User: The target is a DUF551 domain-containing protein: MQWTSVKFQLPQPTKQVSWYIVNTDKGVGFAEFNPLTGFSNIVIIDNSQYFNLEITHWMPLPPPPSSN

The starting binder is this nanobody: QVQLVESGGGLVQAGGSLRLSCAASGFTYNELMGRWYRQAPGKEREWVAAILVILGYAYYADSVKGRFTISRDNAKNTVYLQMNSLKPEDTAVYYCNVLTLGEDGTLYDYWGQGTQVTVSA

Computed backbone of the complex, before any changes:
């Protein structure tokens, strides 16, 4: 899997709400992305809340394992 | 429902080692991250370590770097914390946490009941 810089490309989700792995200036985590409003609902590995988080890179989440 | 069961805690002398396990019972779909927290008496719960399930990347609090190792056995759906060079300051109840992404697009945290680790001087 490869990081994508937000300076080169933002996520292009096929759903209205999609989650991504994100790299931030405060650590790695997960965030939702909406093309109109950007990244939101950010969860960082230590579960701390940070003001003024900067997301620098993202990766798609792979699909969940099948329950079948 | 997913349930997490921690094990491997106990009493150990300073400098010793313990290995904690966190086994998920039930079905866990799209597990994103496994984490360990600890809470000493009279203190707030603090984060200890995390592993990103998909990437295998591990992250640690400064107080445990170089002494603790988080890992995961994907086949057994079990997260481990190897604790070496234990200090009395590591005495706490250790909690396992798993972050999942549900099919509804919501993140869910699951917590274990905790396992006591006591490190004597």
């Amino acid at each position: 899997m490869q990081w994508t810089s937000v300076k080169f490309q933002l996520p292009q989700p096929t759903k209205q709400v999609s989650w991504y792995i994100v790299n931030t200036d405060k650590g790695v985590g997960f965030a939702e992305f909406n093309p109109l409003t950007g990244f939101s609902n950010i969860v960082i590995i230590d579960n701390s809340q940070y003001f003024n988080l900067e997301i620098t890179h993202w990766m798609p989440l792979p699909p969940p394992p099948s329950s079948n | 429902q997913v349930q997490l069961v921690e094990s491997g805690g106990g009493l150990v002398q300073a400098g010793g080692s313990l290995r904690l396990s966190c086994a998920a019972s039930g079905f866990t779909y799209n597990e994103l991250m496994g984490r360990w927290y600890r809470q000493a008496p009279g203190k707030e719960r603090e984060w200890v370590a995390a592993i990103l399930v998909i990437l295998g990347y591990a992250y640690y609090a400064d107080s445990v770097k170089g002494r603790f190792t988080i890992s995961r056995d994907n086949a057994k759906n079990t997260v481990y914390l190897q604790m070496n060079s234990l200090k009395p300051e590591d005495t706490a109840v250790y909690y396992c946490n798993v972050l999942t992404l549900g099919e509804d697009g919501t993140l869910y945290d699951y917590w274990g009941q905790g396992t006591q680790v006591t490190v004597s001087a």

Where do they meet?

Advisor: On a largely hydrophobic surface, including target strand residues W19, I21, V28, F30 and M59 and target loops around I45 and P62. Binder L32, M33, L52 and L99 surround target F30, CDR3 covers target W19, and binder R35 hydrogen-bonds to the backbone of target I45. Numbering is sequential along each chain, not an antibody scheme. All structures are predictions, and the outcomes are computed from them rather than measured.

User: The first step makes the binder swaps N30S, R35K, I54F and L55G. What happens?

Advisor: It greatly underperforms the start in silico, with no reliable pose. Lysine may not reproduce R35's bond to the target backbone, and glycine removes the side chain resting on target I21 and M59. The start remains the working design.

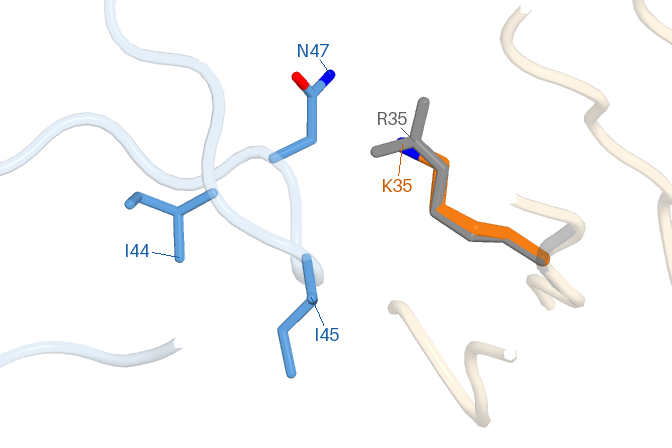
R35K overlaid on the earlier pose near target I44, I45 and N47, with the old side chain gray, the new one orange and target residues blue. The close-ups each come from a single predicted structure, whose polar contacts are dashed; the text counts only contacts that most of the models share.

User: What about N30M, L101Y, G102L and E103P?

Advisor: This set outperforms the start in silico and becomes the working design. In CDR3, L101 meets only target W19, whereas Y101 also reaches target L61, P63 and P64. In CDR1, M30 keeps target P64 and adds P62. Binder L102 and P103 merely graze the target, and L107 loses target V43. Aromatic rings stack well against tryptophan and proline, so the tyrosine plausibly helps, though no swap is isolated.

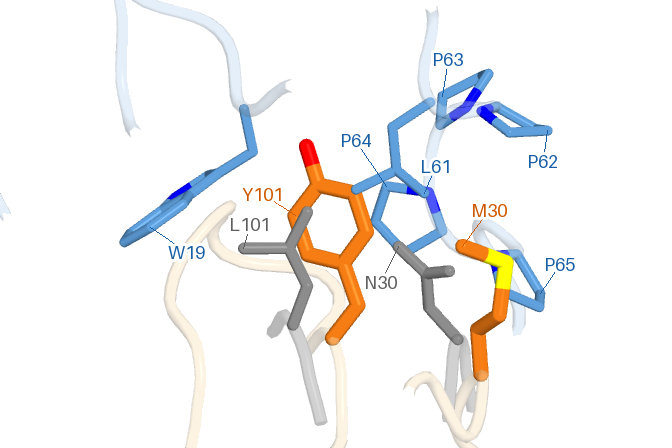
L101Y and N30M beside target W19 and L61 through P65.

User: Next, I54T, Y101H and L102V?

Advisor: They are predicted to be strongly deleterious, and the binder cannot be placed confidently. Threonine and histidine are smaller and more polar, which may weaken the packing of I54 against target P62 and of Y101 against target W19 and the nearby prolines.

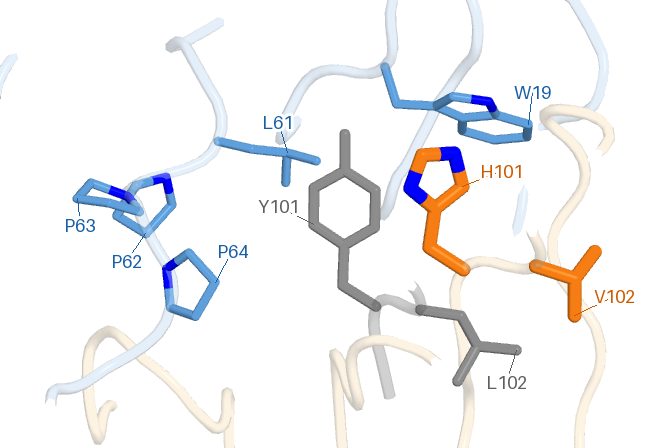
Y101H and L102V near target W19 and L61 through P64.

User: How do M33V, G105N and T106S fare?

Advisor: They are predicted to be beneficial, and all carry forward. In CDR3, N105 keeps glycine's backbone hydrogen bond to target W19 and adds bonds to target S18 and E32, a plausible source of the gain. In CDR1, the compact V33 still meets target F30 and I45. Binder S106 gives up a faint touch on target W19, and binder A50 replaces W47 against target I45.

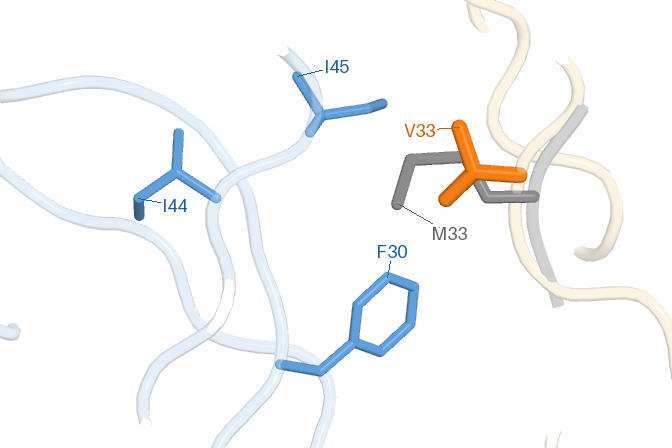
M33V with target F30, I44 and I45.

User: And L32P, I54V, L55F and L107Y?

Advisor: The variant underperforms badly in silico, leaving its position uncertain. Binder L32 lies against target F30 and L61, and proline could lose that packing while distorting CDR1. Tyrosine may also crowd L107's place against target W19 and V43.

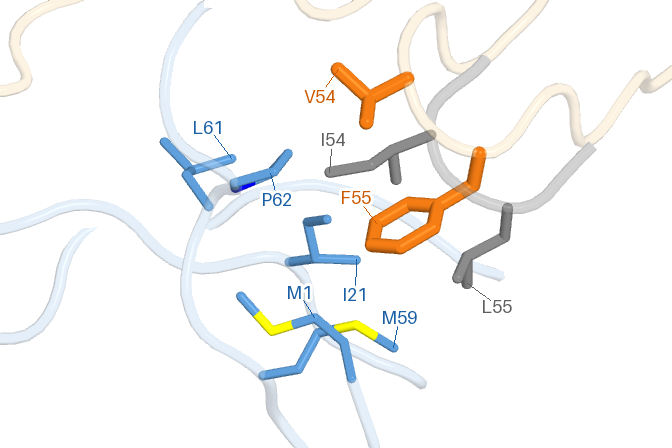
L55F and I54V near target M1, I21, M59, L61 and P62.

User: What do L52Y, Y101R and L107V do?

Advisor: Their predicted effect is severely deleterious, and no dependable complex emerges. Arginine brings charge to Y101's nonpolar patch, tyrosine may be too bulky where L52 meets target F30, and valine shortens L107's reach toward target W19.

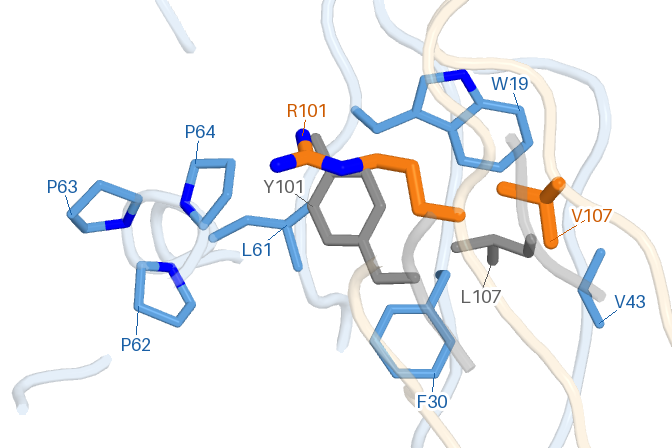
Y101R and L107V with target W19, F30, V43 and L61 through P64.

User: Suppose the swaps are L32K, L55R and L102Y.

Advisor: That underperforms by a wide margin in silico. Without a trustworthy pose, only the old contacts offer a clue: charged side chains replace leucines covering target F30, L61 and M59, and burying charge there is probably costly.

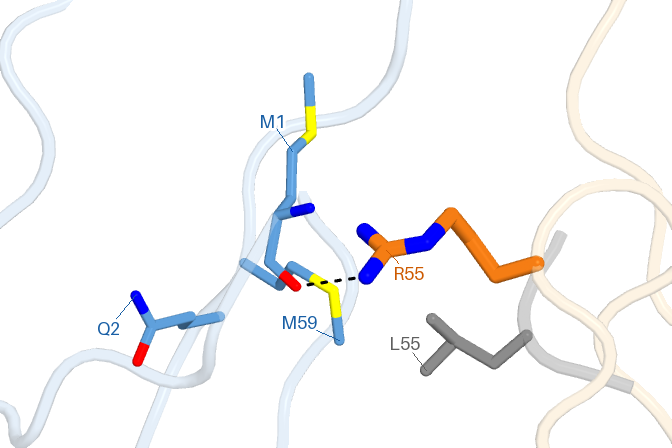
L55R near target M1, Q2 and M59.

User: How about L55F, L102F, N105Q and L107I?

Advisor: This step is predicted to be highly deleterious. The longer Q105 keeps the backbone bond to target W19 and touches target V17, but loses the bonds to target S18 and E32, suggesting that amide reach matters. Binder I107 also cedes target V43 to L99. Binder F55 adds target M1, while F102 still only skims target P64.

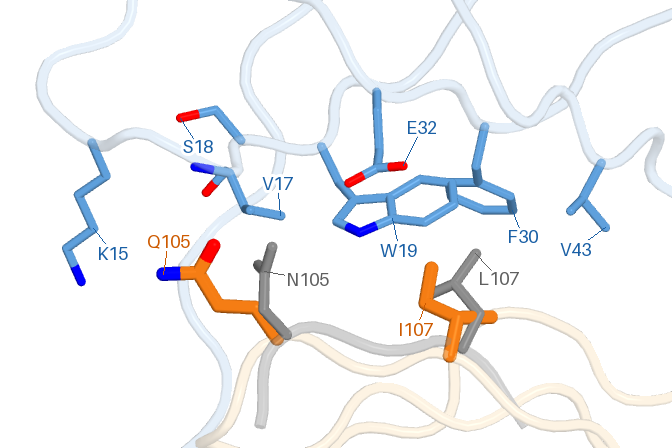
N105Q and L107I among target V17, S18, W19, E32 and V43.

User: What comes of L32D, I54S and L102Q?

Advisor: They underperform heavily in silico, with no convincing placement. All replace hydrophobic side chains with polar ones. Aspartate seems ill suited to target F30 and L61, and serine offers little to target M1, which I54 contacts in the working design.

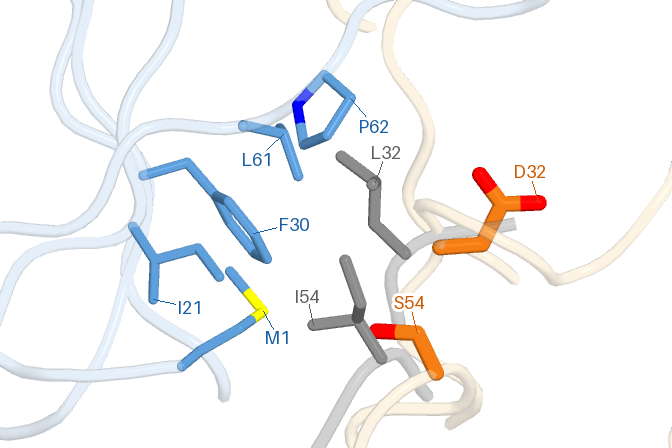
L32D and I54S overlaid on the earlier pose near target M1, I21, F30, L61 and P62.

User: And L32G, I54V and Y101Q?

Advisor: A large deleterious effect is predicted, and the new contacts cannot be resolved. Removing L32's side chain and Y101's ring probably strips packing from target L61, which both touch, as well as from target F30 and W19.

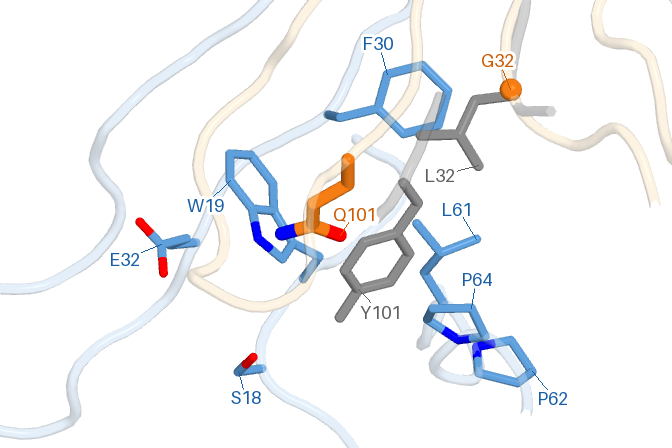
Y101Q and L32G overlaid on the earlier pose near target W19, F30, L61 and P64.

User: What happens with L52F, L99F and L107I?

Advisor: They greatly underperform in silico, yielding no reliable pose. Binder L52 and L99 both rest on target F30. Phenylalanine preserves their hydrophobic character, so the trouble may be fitting larger, rigid rings into that space.

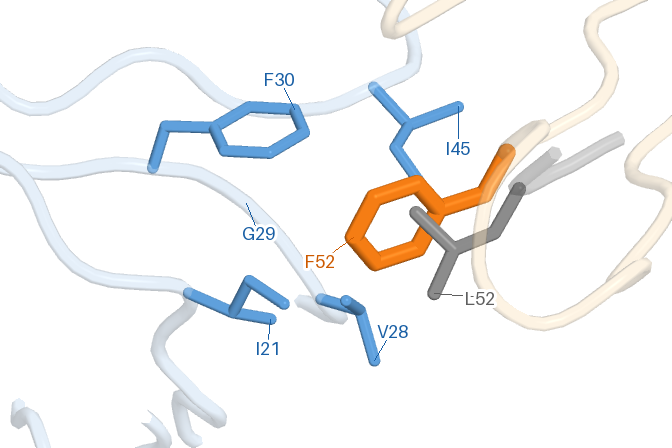
L52F beside target I21, V28, F30 and I45.

User: Then E31I, G56D, Y101L and D104G?

Advisor: Together they are predicted to be strongly deleterious. Returning to L101 keeps target W19 but loses target L61, P63 and P64, although binder I54 gains target P62. The other swapped positions have no stable target contact before or after. This supports a role for the tyrosine, though those swaps could also alter loop shape.

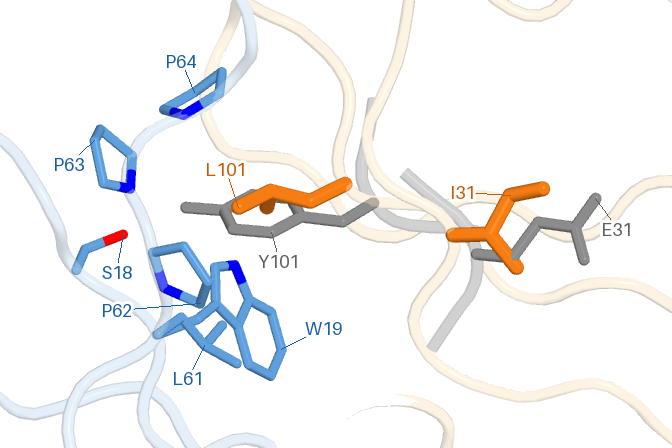
Y101L and E31I with target S18, W19 and L61 through P64.

User: What about T28G, M30L and L52D?

Advisor: The result underperforms sharply in silico. In CDR2, D52 contacts target I45 instead of F30, and losing leucine's cover of that ring is a likely cost. Binder L30 trades target L61 for P62, and G28 brushes target P65 and S66. New contacts from I54 to target I21 and L55 to target W3 do not compensate.

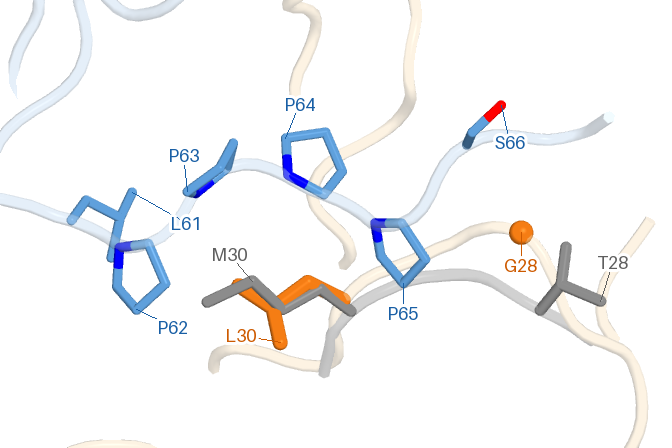
M30L and T28G along target L61 through S66.

User: How do V33Q, A50M and L55Y compare?

Advisor: They are predicted to be very deleterious. Binder Y55 adds target M1, I21 and a hydrogen bond to the target P60 backbone, and M50 adds target V28. However, binder Q33 and Y59 lose target I45, and N105 loses its bond to target S18. With further gains elsewhere, the contacts do not clearly explain so large a drop.

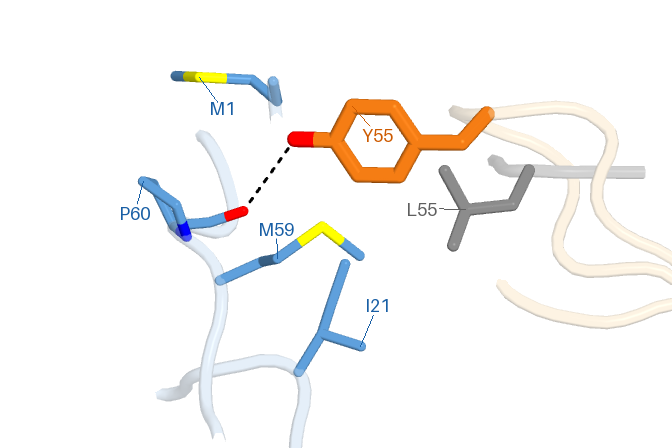
L55Y with target M1, I21, M59 and P60.

User: Next, M30V, Y101M, N105Y and L107I?

Advisor: These underperform severely in silico, and the binder has no settled position. Methionine lacks Y101's flat ring, while a bulky tyrosine is unlikely to reproduce N105's bonds to target S18 and E32.

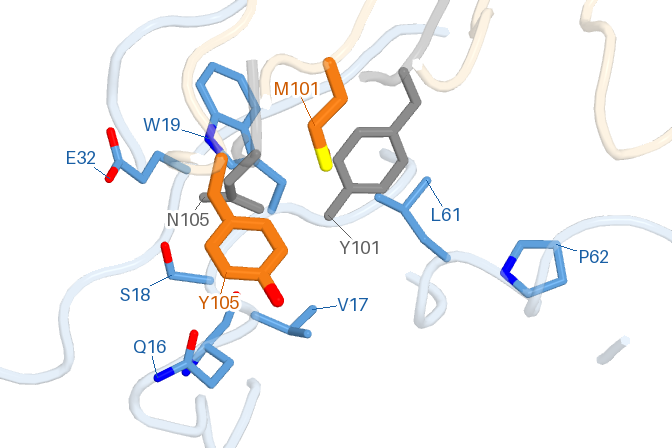
Y101M and N105Y near target S18, W19, E32, L61 and P62.

User: And L32P, Y59G and Y101P?

Advisor: The prediction is strongly deleterious, without a credible complex. Glycine removes the ring lying on target V28 and I45, and the prolines may bend CDR1 and CDR3 away from target F30 and W19.

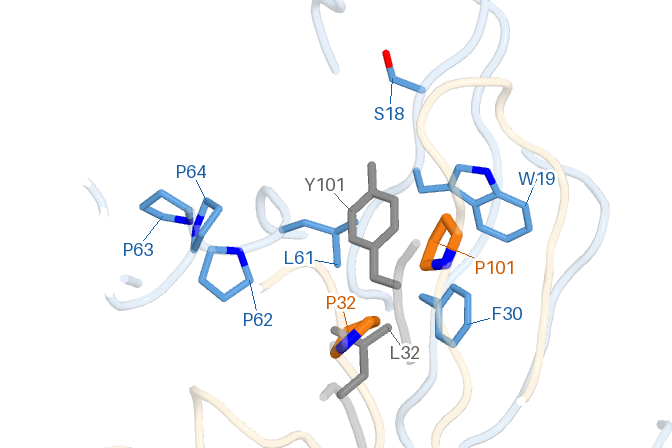
Y101P and L32P with target W19, F30 and L61 through P64.

User: What do L32R, R35N, L55Y and L99A give?

Advisor: A design that greatly underperforms in silico and cannot be positioned reliably. Asparagine is probably too short to replace R35's bonds to the backbone of target I44 and I45. Around target F30, one binder leucine becomes charged and another shrinks.

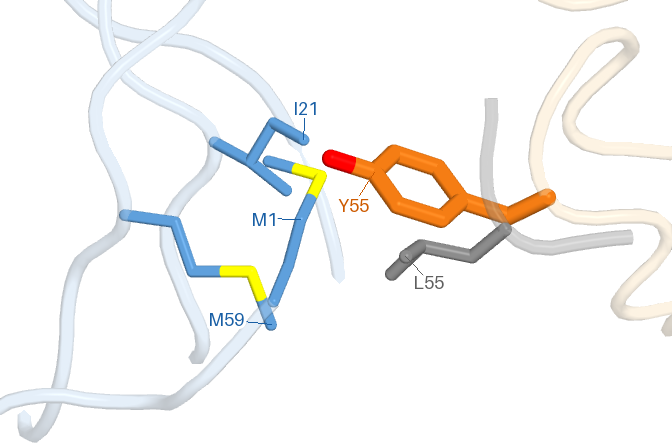
L55Y overlaid on the earlier pose near target M1, I21 and M59.

User: How about A50I, A58T and P103D?

Advisor: This step outperforms the working design in silico, and its swaps are kept. In CDR2, the larger I50 retains target I45 and reaches D46, perhaps filling space that alanine leaves open. Binder T58 has no stable contact, and D103, like the proline, only grazes target P64. Binder Y29 gains target P64 and L107 gains target F30, while R35 and Y37 lose bonds to the backbone of target I44 and D46, respectively. No single swap can take the credit.

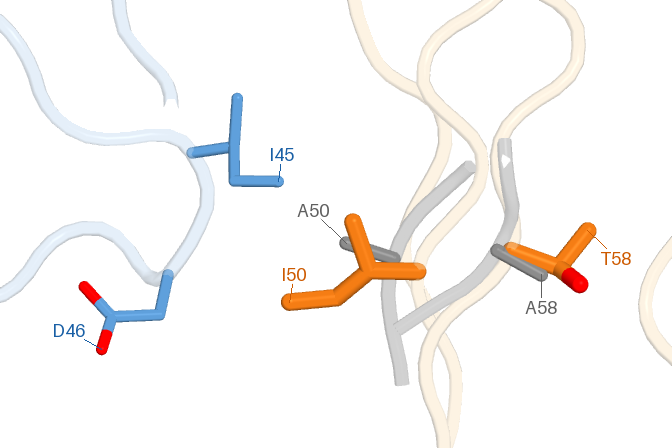
A50I and A58T with target I45 and D46.

User: Which design is best overall?

Advisor: The one combining N30M, M33V, A50I, A58T, L101Y, G102L, E103D, G105N and T106S. It far outperforms the start in silico, with a moderately confident predicted interface. Its sequence is: QVQLVESGGGLVQAGGSLRLSCAASGFTYMELVGRWYRQAPGKEREWVAIILVILGYTYYADSVKGRFTISRDNAKNTVYLQMNSLKPEDTAVYYCNVLTYLDDNSLYDYWGQGTQVTVSA

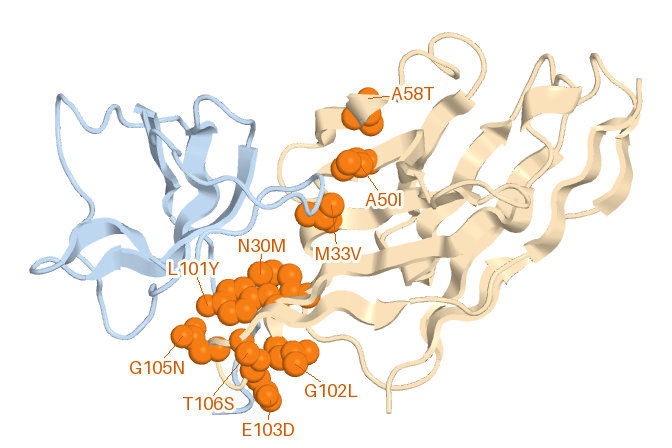
The whole final complex, with the target pale blue, the binder pale orange and side chains that differ from the start as orange spheres.

User: What does this target want from a binder?

Advisor: The predictions favor closely fitted hydrophobic packing supported by hydrogen bonds. Aliphatic binder residues at 32, 33, 52, 99 and 107 surround target F30, while V33, I50 and Y59 cover target I45. Binder M30 lies on target L61 and P64, and I54 and L55 meet target M1 and M59. Tyrosine at 101 spans target W19 and the proline-rich loop. For hydrogen bonds, the favored choices are a short amide at 105, near target S18, and arginine at 35, reaching the target I45 backbone.

Because the swaps come in groups, the cautions are inferences: avoid charge, glycine or proline at binder 32, extra bulk or charge around target F30, and replacing Y101 or N105. Added contacts alone, such as those from aromatics at binder 55, do not ensure better predicted binding.